A phenylalanine on a helix, lying between a long alanine-rich tail and the edge of a β-sheet, marks the site this 92-residue minibinder occupies on U6 snRNA-associated Sm-like protein LSm6. All structures and binding changes here come from computation, not experiment.

Target: MAEQEAAPAAPIGSPSDFLKNTVGQLVSVRLNSGVDYRGILSCLDAYLNIAMEQTEEVVNGQVRNRYGDSFIRGNNVLYISKVTTS

Starting binder: SERVLRLILESRSGQRLTVVVRYRLPRSDRDVQAFEVRLPSGRRLRIVIKQSARDRGRLLVNVDDEDGNWVLVPIDRDADEVTVPLDFLELN

Co-folded model of the target and the binder:
């Protein structure tokens, strides 16, 4: 497996404002349990508590449940990513 | 003063690339450090390490690509490695 060192880059304003700019995007939230939730991000706080709209629960690439508004506690969050269309 | 974080970038197909990031602990929530890595494919990724605005016990690691895809991973301030899934990207 390859290993590289990242090179320093100049900071740009966009990285420092990242969290402010993510509200309204379609995101995927992976929980520590291994479950994914996909939906429109409506709120993300400093503890990584997440409010989402039009939420789908996804397991093994398949939608298992659909919810309206949902809330995810930050301590359960493994990561958040932007969902890209394929 | 210098810290080292091993980012294990994992593609959708399960390919892995370890990126070593040498950074200093942020001193405030405006103290942002950015890094760049070129993948074997020739694509570039931008890595940002910053302190959480309200949770000083954790850091936020953001990885984004040239197409506007991104992932955000919280880590403990003392973490020395983290797996970063990049479902939007191939590494080779």

Initially, binder strands 2 and 3 pair with the tail, while strand 6 pairs with the sheet and sets Trp70 and Leu72 against that phenylalanine, target Phe18. Each step mutates the reference, the best binder so far, and only improvements carry forward.

Is binding preserved, improved or reduced following F35M+R54Y+R58M?

Preserved, by prediction. Met35 covers target Ala6 and Ala7 as phenylalanine did. Tyr54 gains contact with target Tyr47 while position 58 loses a faint one, with no evident net benefit.

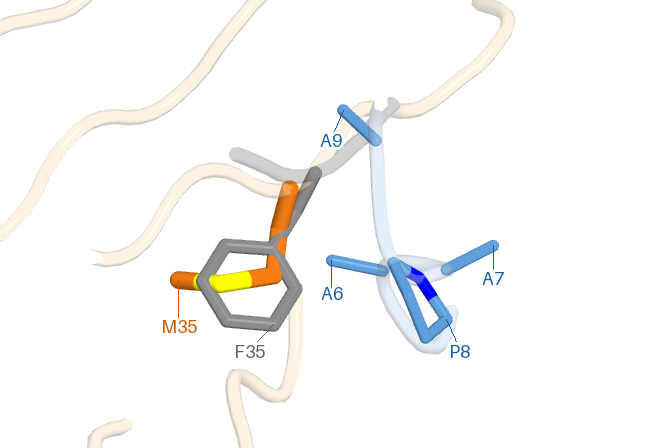
F35M, with the old side chain gray, the new one orange and target Ala6 to Ala9 blue. Only one of the repeated predictions is pictured each time, with dashes for its possible hydrogen bonds; the description keeps to bonds found in a majority of the models.

Should F35Y+R54V+L72K be avoided?

Yes, predicted binding drops sharply, and the binder cannot be placed reliably. Leu72 lay against target Phe18, where a charged lysine is probably unwelcome, though the other mutations may contribute.

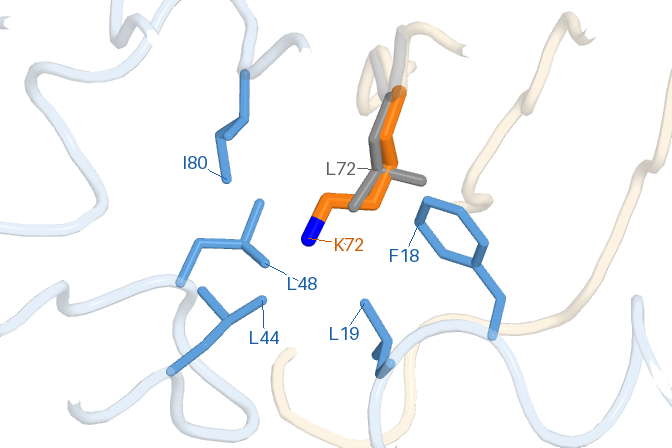
L72K, overlaid on the earlier pose, with target Phe18, Leu19 and Ile80.

Tighter or looser binding after A34G+E36R+L72Q?

Far looser in the model, again without a trustworthy pose. Ala34 and Glu36 made backbone hydrogen bonds to the target's tail. Flexible glycine may loosen that strand, while glutamine puts a polar group beside target Phe18.

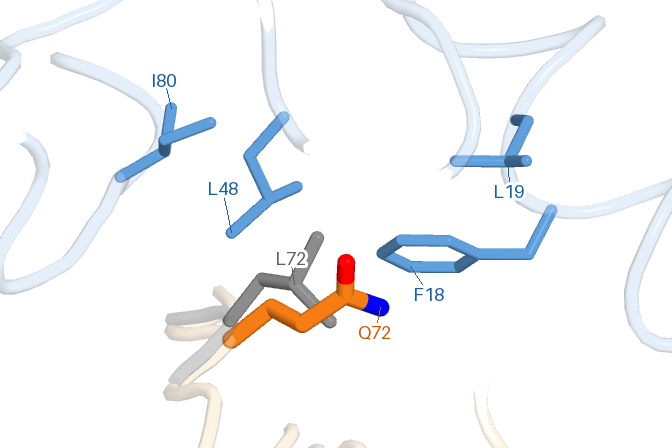
L72Q with target Phe18, Leu19, Leu48 and Ile80.

Would you keep the P85M variant or drop it?

Drop it; computed binding suffers. Methionine rests on target Tyr79 as proline did, but the pose moves and the tail contacts rearrange. The local contact does not explain the loss.

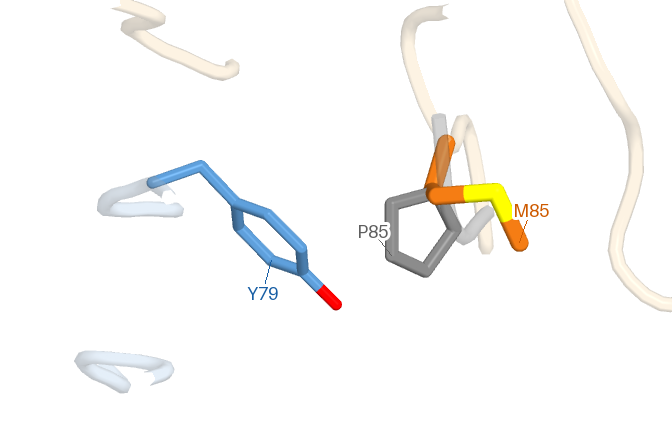
P85M beside target Tyr79.

Assume V48R is introduced. Is binding predicted to drop?

No, it is predicted to rise greatly, and this becomes the reference. Valine had no lasting target contact. In a shifted pose, Arg48 hydrogen-bonds to target Ser16, including its backbone, and lies against Phe18. Arginine's long stem and polar tip seem suited to this border between polar and oily surface.

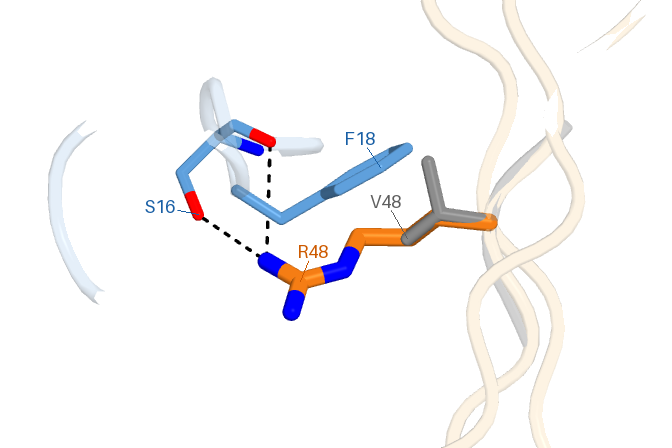
V48R with target Ser16 and Phe18, the old binder overlaid on the new pose.

Is V32T+S52P+D64E a stronger binder than the reference?

Yes, it is predicted to be stronger, so all three mutations stay. Thr32 keeps valine's contact with target Pro15 and adds a hydrogen bond to its backbone. Pro52 gives up serine's bond to target Ala46, and Glu64 newly grazes target Phe18. Threonine's hydroxyl plausibly helps, but the pose shifts and no mutation is tested alone.

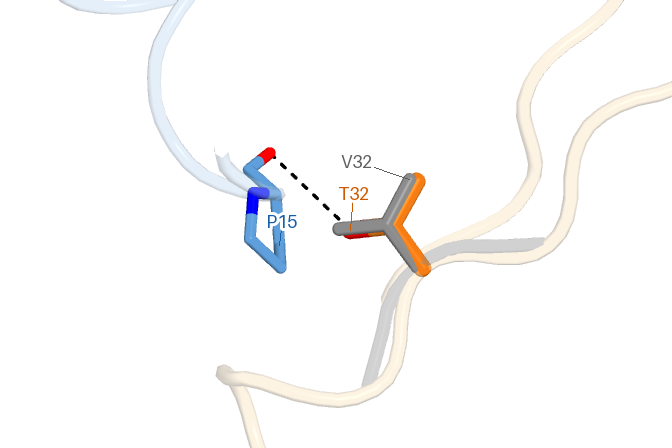
V32T with target Pro15, the old binder overlaid on the new pose.

Does R38L+P40A+L72V preserve, improve or reduce binding?

It reduces modelled binding. Positions 38 and 40 lose a hydrogen bond and a light touch, respectively, with target Gln4, and the pose changes. Val72 retains the backbone bond to target Ile80 but leans on Phe18 instead. Either the lost tail contacts or the shorter side chain could matter.

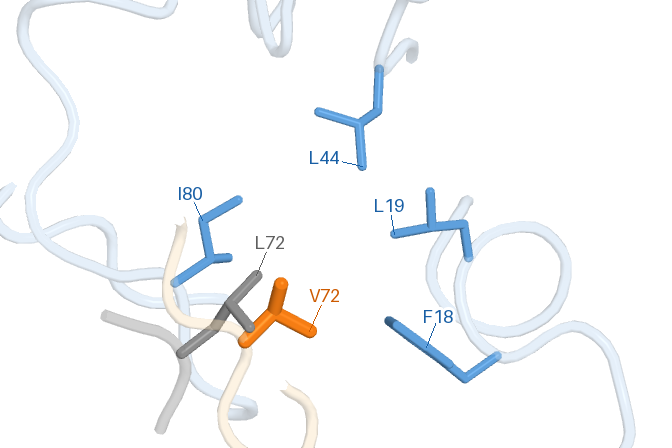
L72V with target Phe18, Leu19, Leu44 and Ile80.

Should E36L+W70Q+P85V be avoided?

Yes, binding is expected to fall steeply. Positions 36 and 85 keep their contacts, which points toward position 70. Tryptophan spanned target Phe18, Thr22, Gln25, Val27 and Ile80 to Lys82, hydrogen-bonding to Gln25. Glutamine, lacking that broad ring, keeps only the Phe18 contact and the backbone bond to Lys82.

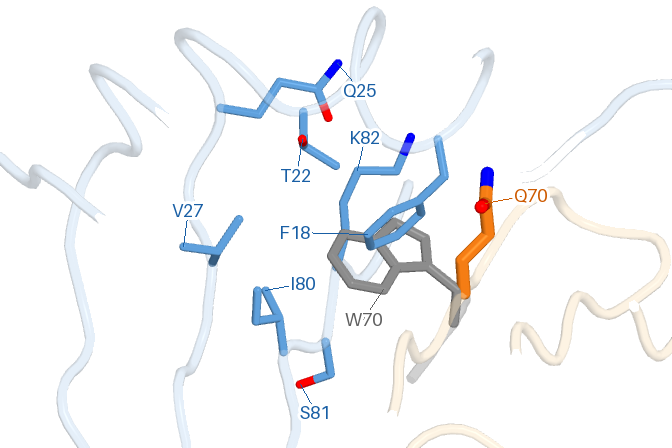
W70Q with target Phe18, Thr22, Gln25, Val27 and Ile80 to Lys82.

Tighter or looser after I8P+E36A+V37A?

Neither, really, in the prediction. Position 8 stays off the interface, and Ala36 keeps its backbone bond to target Ala7. The alanines surrender packing against target Gln4, Ala6 and Ala9, which apparently contributes little.

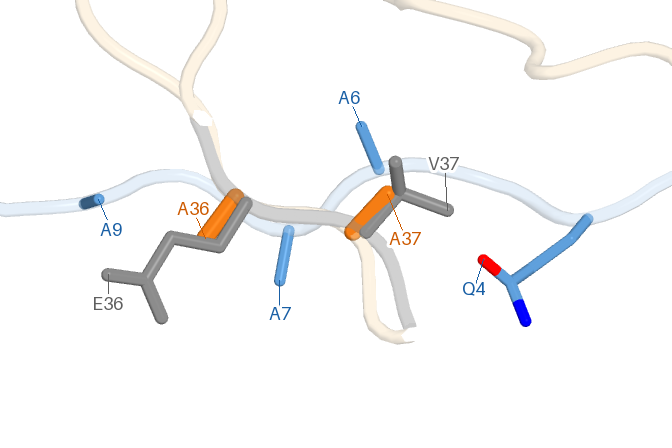
E36A+V37A with target Gln4, Ala6, Ala7 and Ala9.

Would you keep R22I+V73A+P74D or drop it?

Drop it; predicted binding suffers badly. Ile22 forfeits the salt bridge to target Glu5, and Ala73 only skims target Tyr79, which valine covered. Asp74 gains a backbone bond to target Leu78 but sets a charge against oily Leu48. Each could be costly.

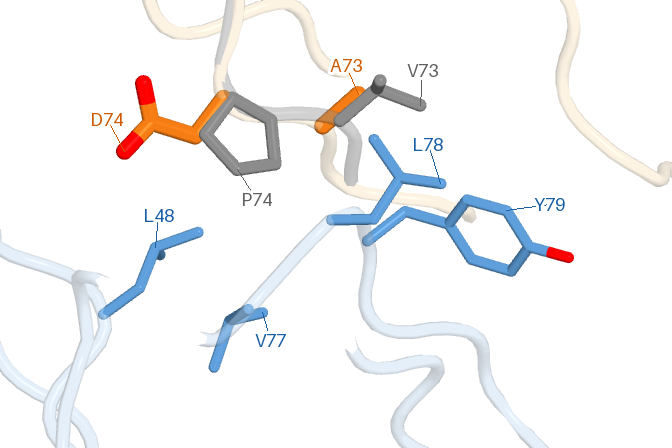
V73A+P74D with target Leu48, Leu78 and Tyr79.

Assume V20P+R54A+N69D is introduced. Is binding predicted to drop?

No, it is predicted to rise, giving a new reference. Val20 paired with target Gln4 and Ala6, whereas Pro20 rests on target Pro8 and bonds to Ala9. Proline lacks a backbone NH, which may encourage this realignment of the tail. Ala54 keeps arginine's contacts with target Ala46 and Tyr47, and Asp69 settles more firmly on target Thr84. The credit belongs to the set.

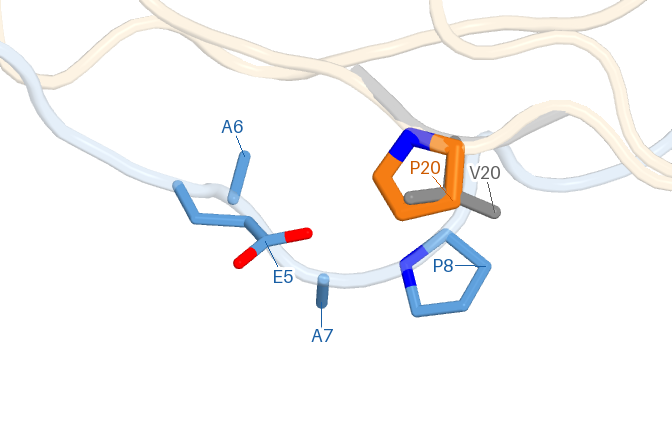
V20P with target Glu5 to Pro8, the old binder overlaid on the new pose.

Is V21L+D55P+V73M stronger than the reference?

No, it is computed to be weaker. Position 21 still brushes target Ala9, position 73 still meets Tyr79, and position 55 loses a faint touch on Ala46. Binder Lys50 leaves target Phe18 as binder Trp70 reaches it. No clear cause emerges.

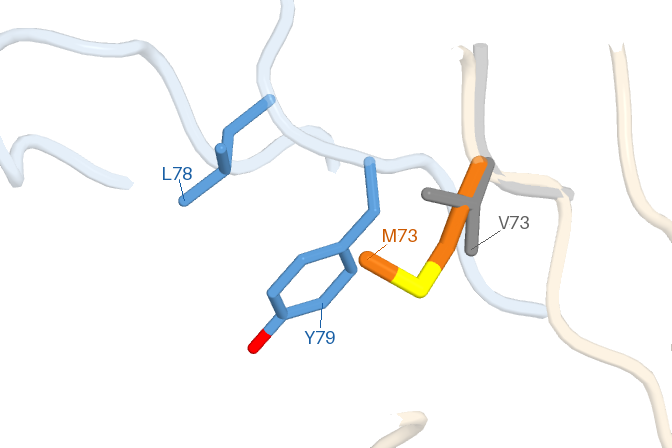
V73M with target Leu78 and Tyr79.

Is binding preserved, improved or reduced following D29E?

Preserved in the model. Neither acidic side chain steadily reaches the target from this loop, so the extra length presumably matters little.

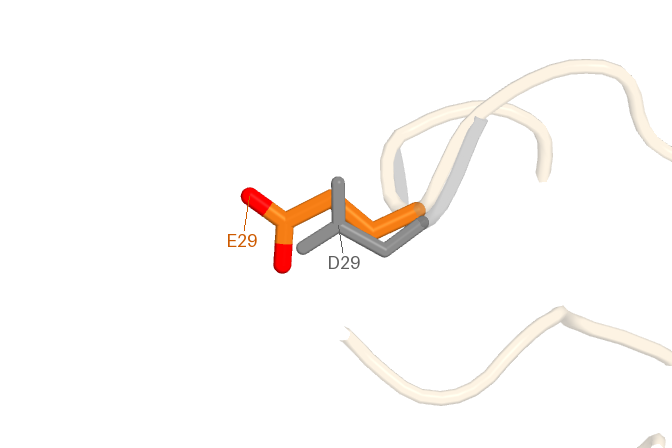
D29E, with no target residue near enough to draw.

Should L60I be avoided?

Not necessarily; it is predicted to be neutral, so the reference keeps leucine. Isoleucine holds target Leu19 and Leu48 as before and adds Phe18, suggesting that either hydrophobic shape fits.

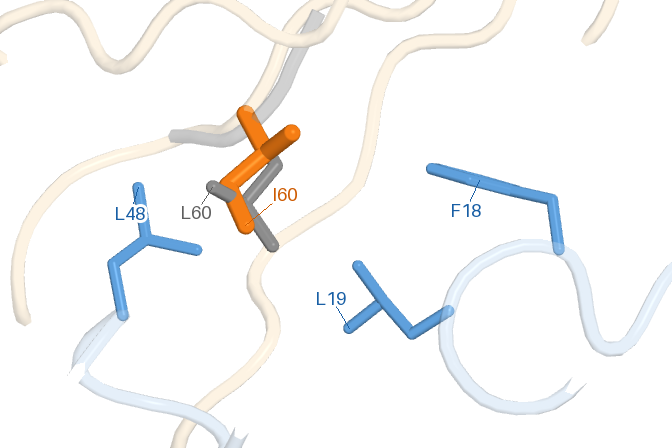
L60I with target Phe18, Leu19 and Leu48.

Tighter or looser after L17N+D55M+L72M?

Much looser, by prediction. Leu17 lay along target Gln4 to Ala6, while asparagine, a poorer strand former, scarcely reaches Gln4. Met55 now meets target Tyr47 and Leu48, and Met72 adds target Leu44, but binder Ala54 loses its backbone bond to target Ala46. The extra packing apparently cannot compensate.

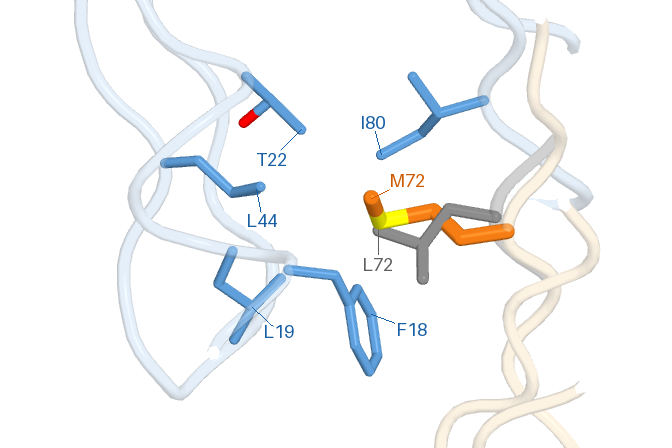
L72M with target Phe18, Leu19, Leu44 and Ile80.

Would you keep E36R+P52Q+A54L or drop it?

Drop it; modelled binding suffers. As the pose shifts, position 36 switches its backbone pairing from target Ala10 to Ala7. Gln52 trades target Leu48 for a hydrogen bond to Tyr47, while Leu54 loses alanine's hold on target Ala46. Disturbing either the tail or this loop could be responsible.

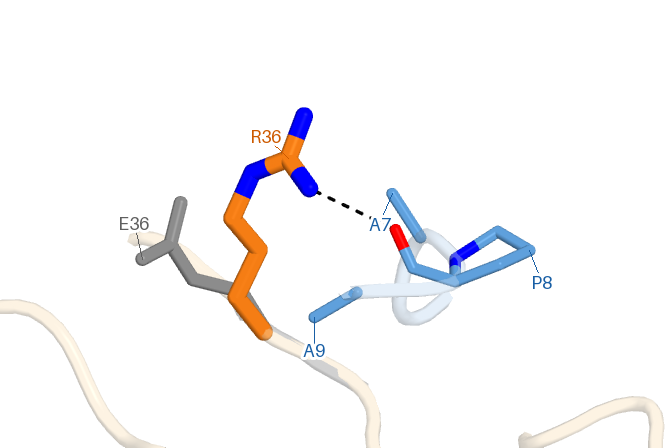
E36R with target Ala7 to Ala9, the old binder overlaid on the new pose.

Assume S13Q+A54W+D69H is introduced. Is binding predicted to drop?

Yes, a large drop is predicted. Position 13 stays clear of the target, and His69 keeps the contact with target Thr84. Trp54 still lies against target Ala46 and Tyr47 but loses the backbone bond, and neighbouring binder Pro52 and Ala53 lose contacts too. Its bulk may push the loops apart.

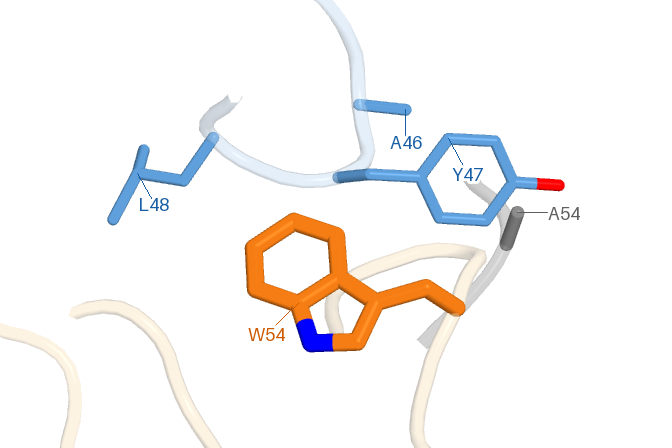
A54W with target Ala46, Tyr47 and Leu48.

The best design combines V48R, V32T+S52P+D64E and V20P+R54A+N69D. It is predicted to bind far better than the start, with a confidently modelled interface.

Final binder: SERVLRLILESRSGQRLTVPVRYRLPRSDRDTQAFEVRLPSGRRLRIRIKQPAADRGRLLVNVEDEDGDWVLVPIDRDADEVTVPLDFLELN

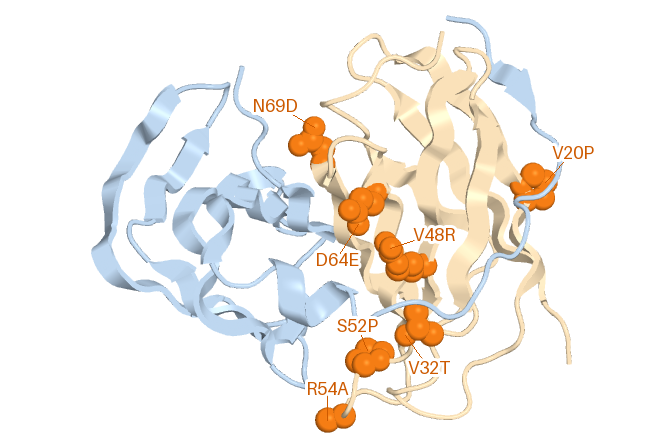
The final complex, with the target pale blue, the binder pale orange and mutated side chains as orange spheres.

The predictions favor a binder strand paired with target Ile80 and Lys82, carrying a broad aromatic at position 70 and leucine at 72. Binder Val71, Val73 and Pro85 cover target Tyr79, and position 60 accepts leucine or isoleucine. Arginine at binder position 48, reaching target Phe18, is the only gain traced to a single mutation.

The target's tail is held largely through backbone pairing with strands 2 and 3, in an alignment that varies between models. Predictions favor designs with Leu17, Pro20 and Thr32, while positions 35 to 37 tolerate some change. At binder position 54, both arginine and alanine can keep the backbone bond to target Ala46, which the leucine and tryptophan variants lose. Though the evidence comes from combined mutations, the models argue against losing that bond, shrinking Trp70, or putting polar or charged side chains at binder positions 17, 72 and 74.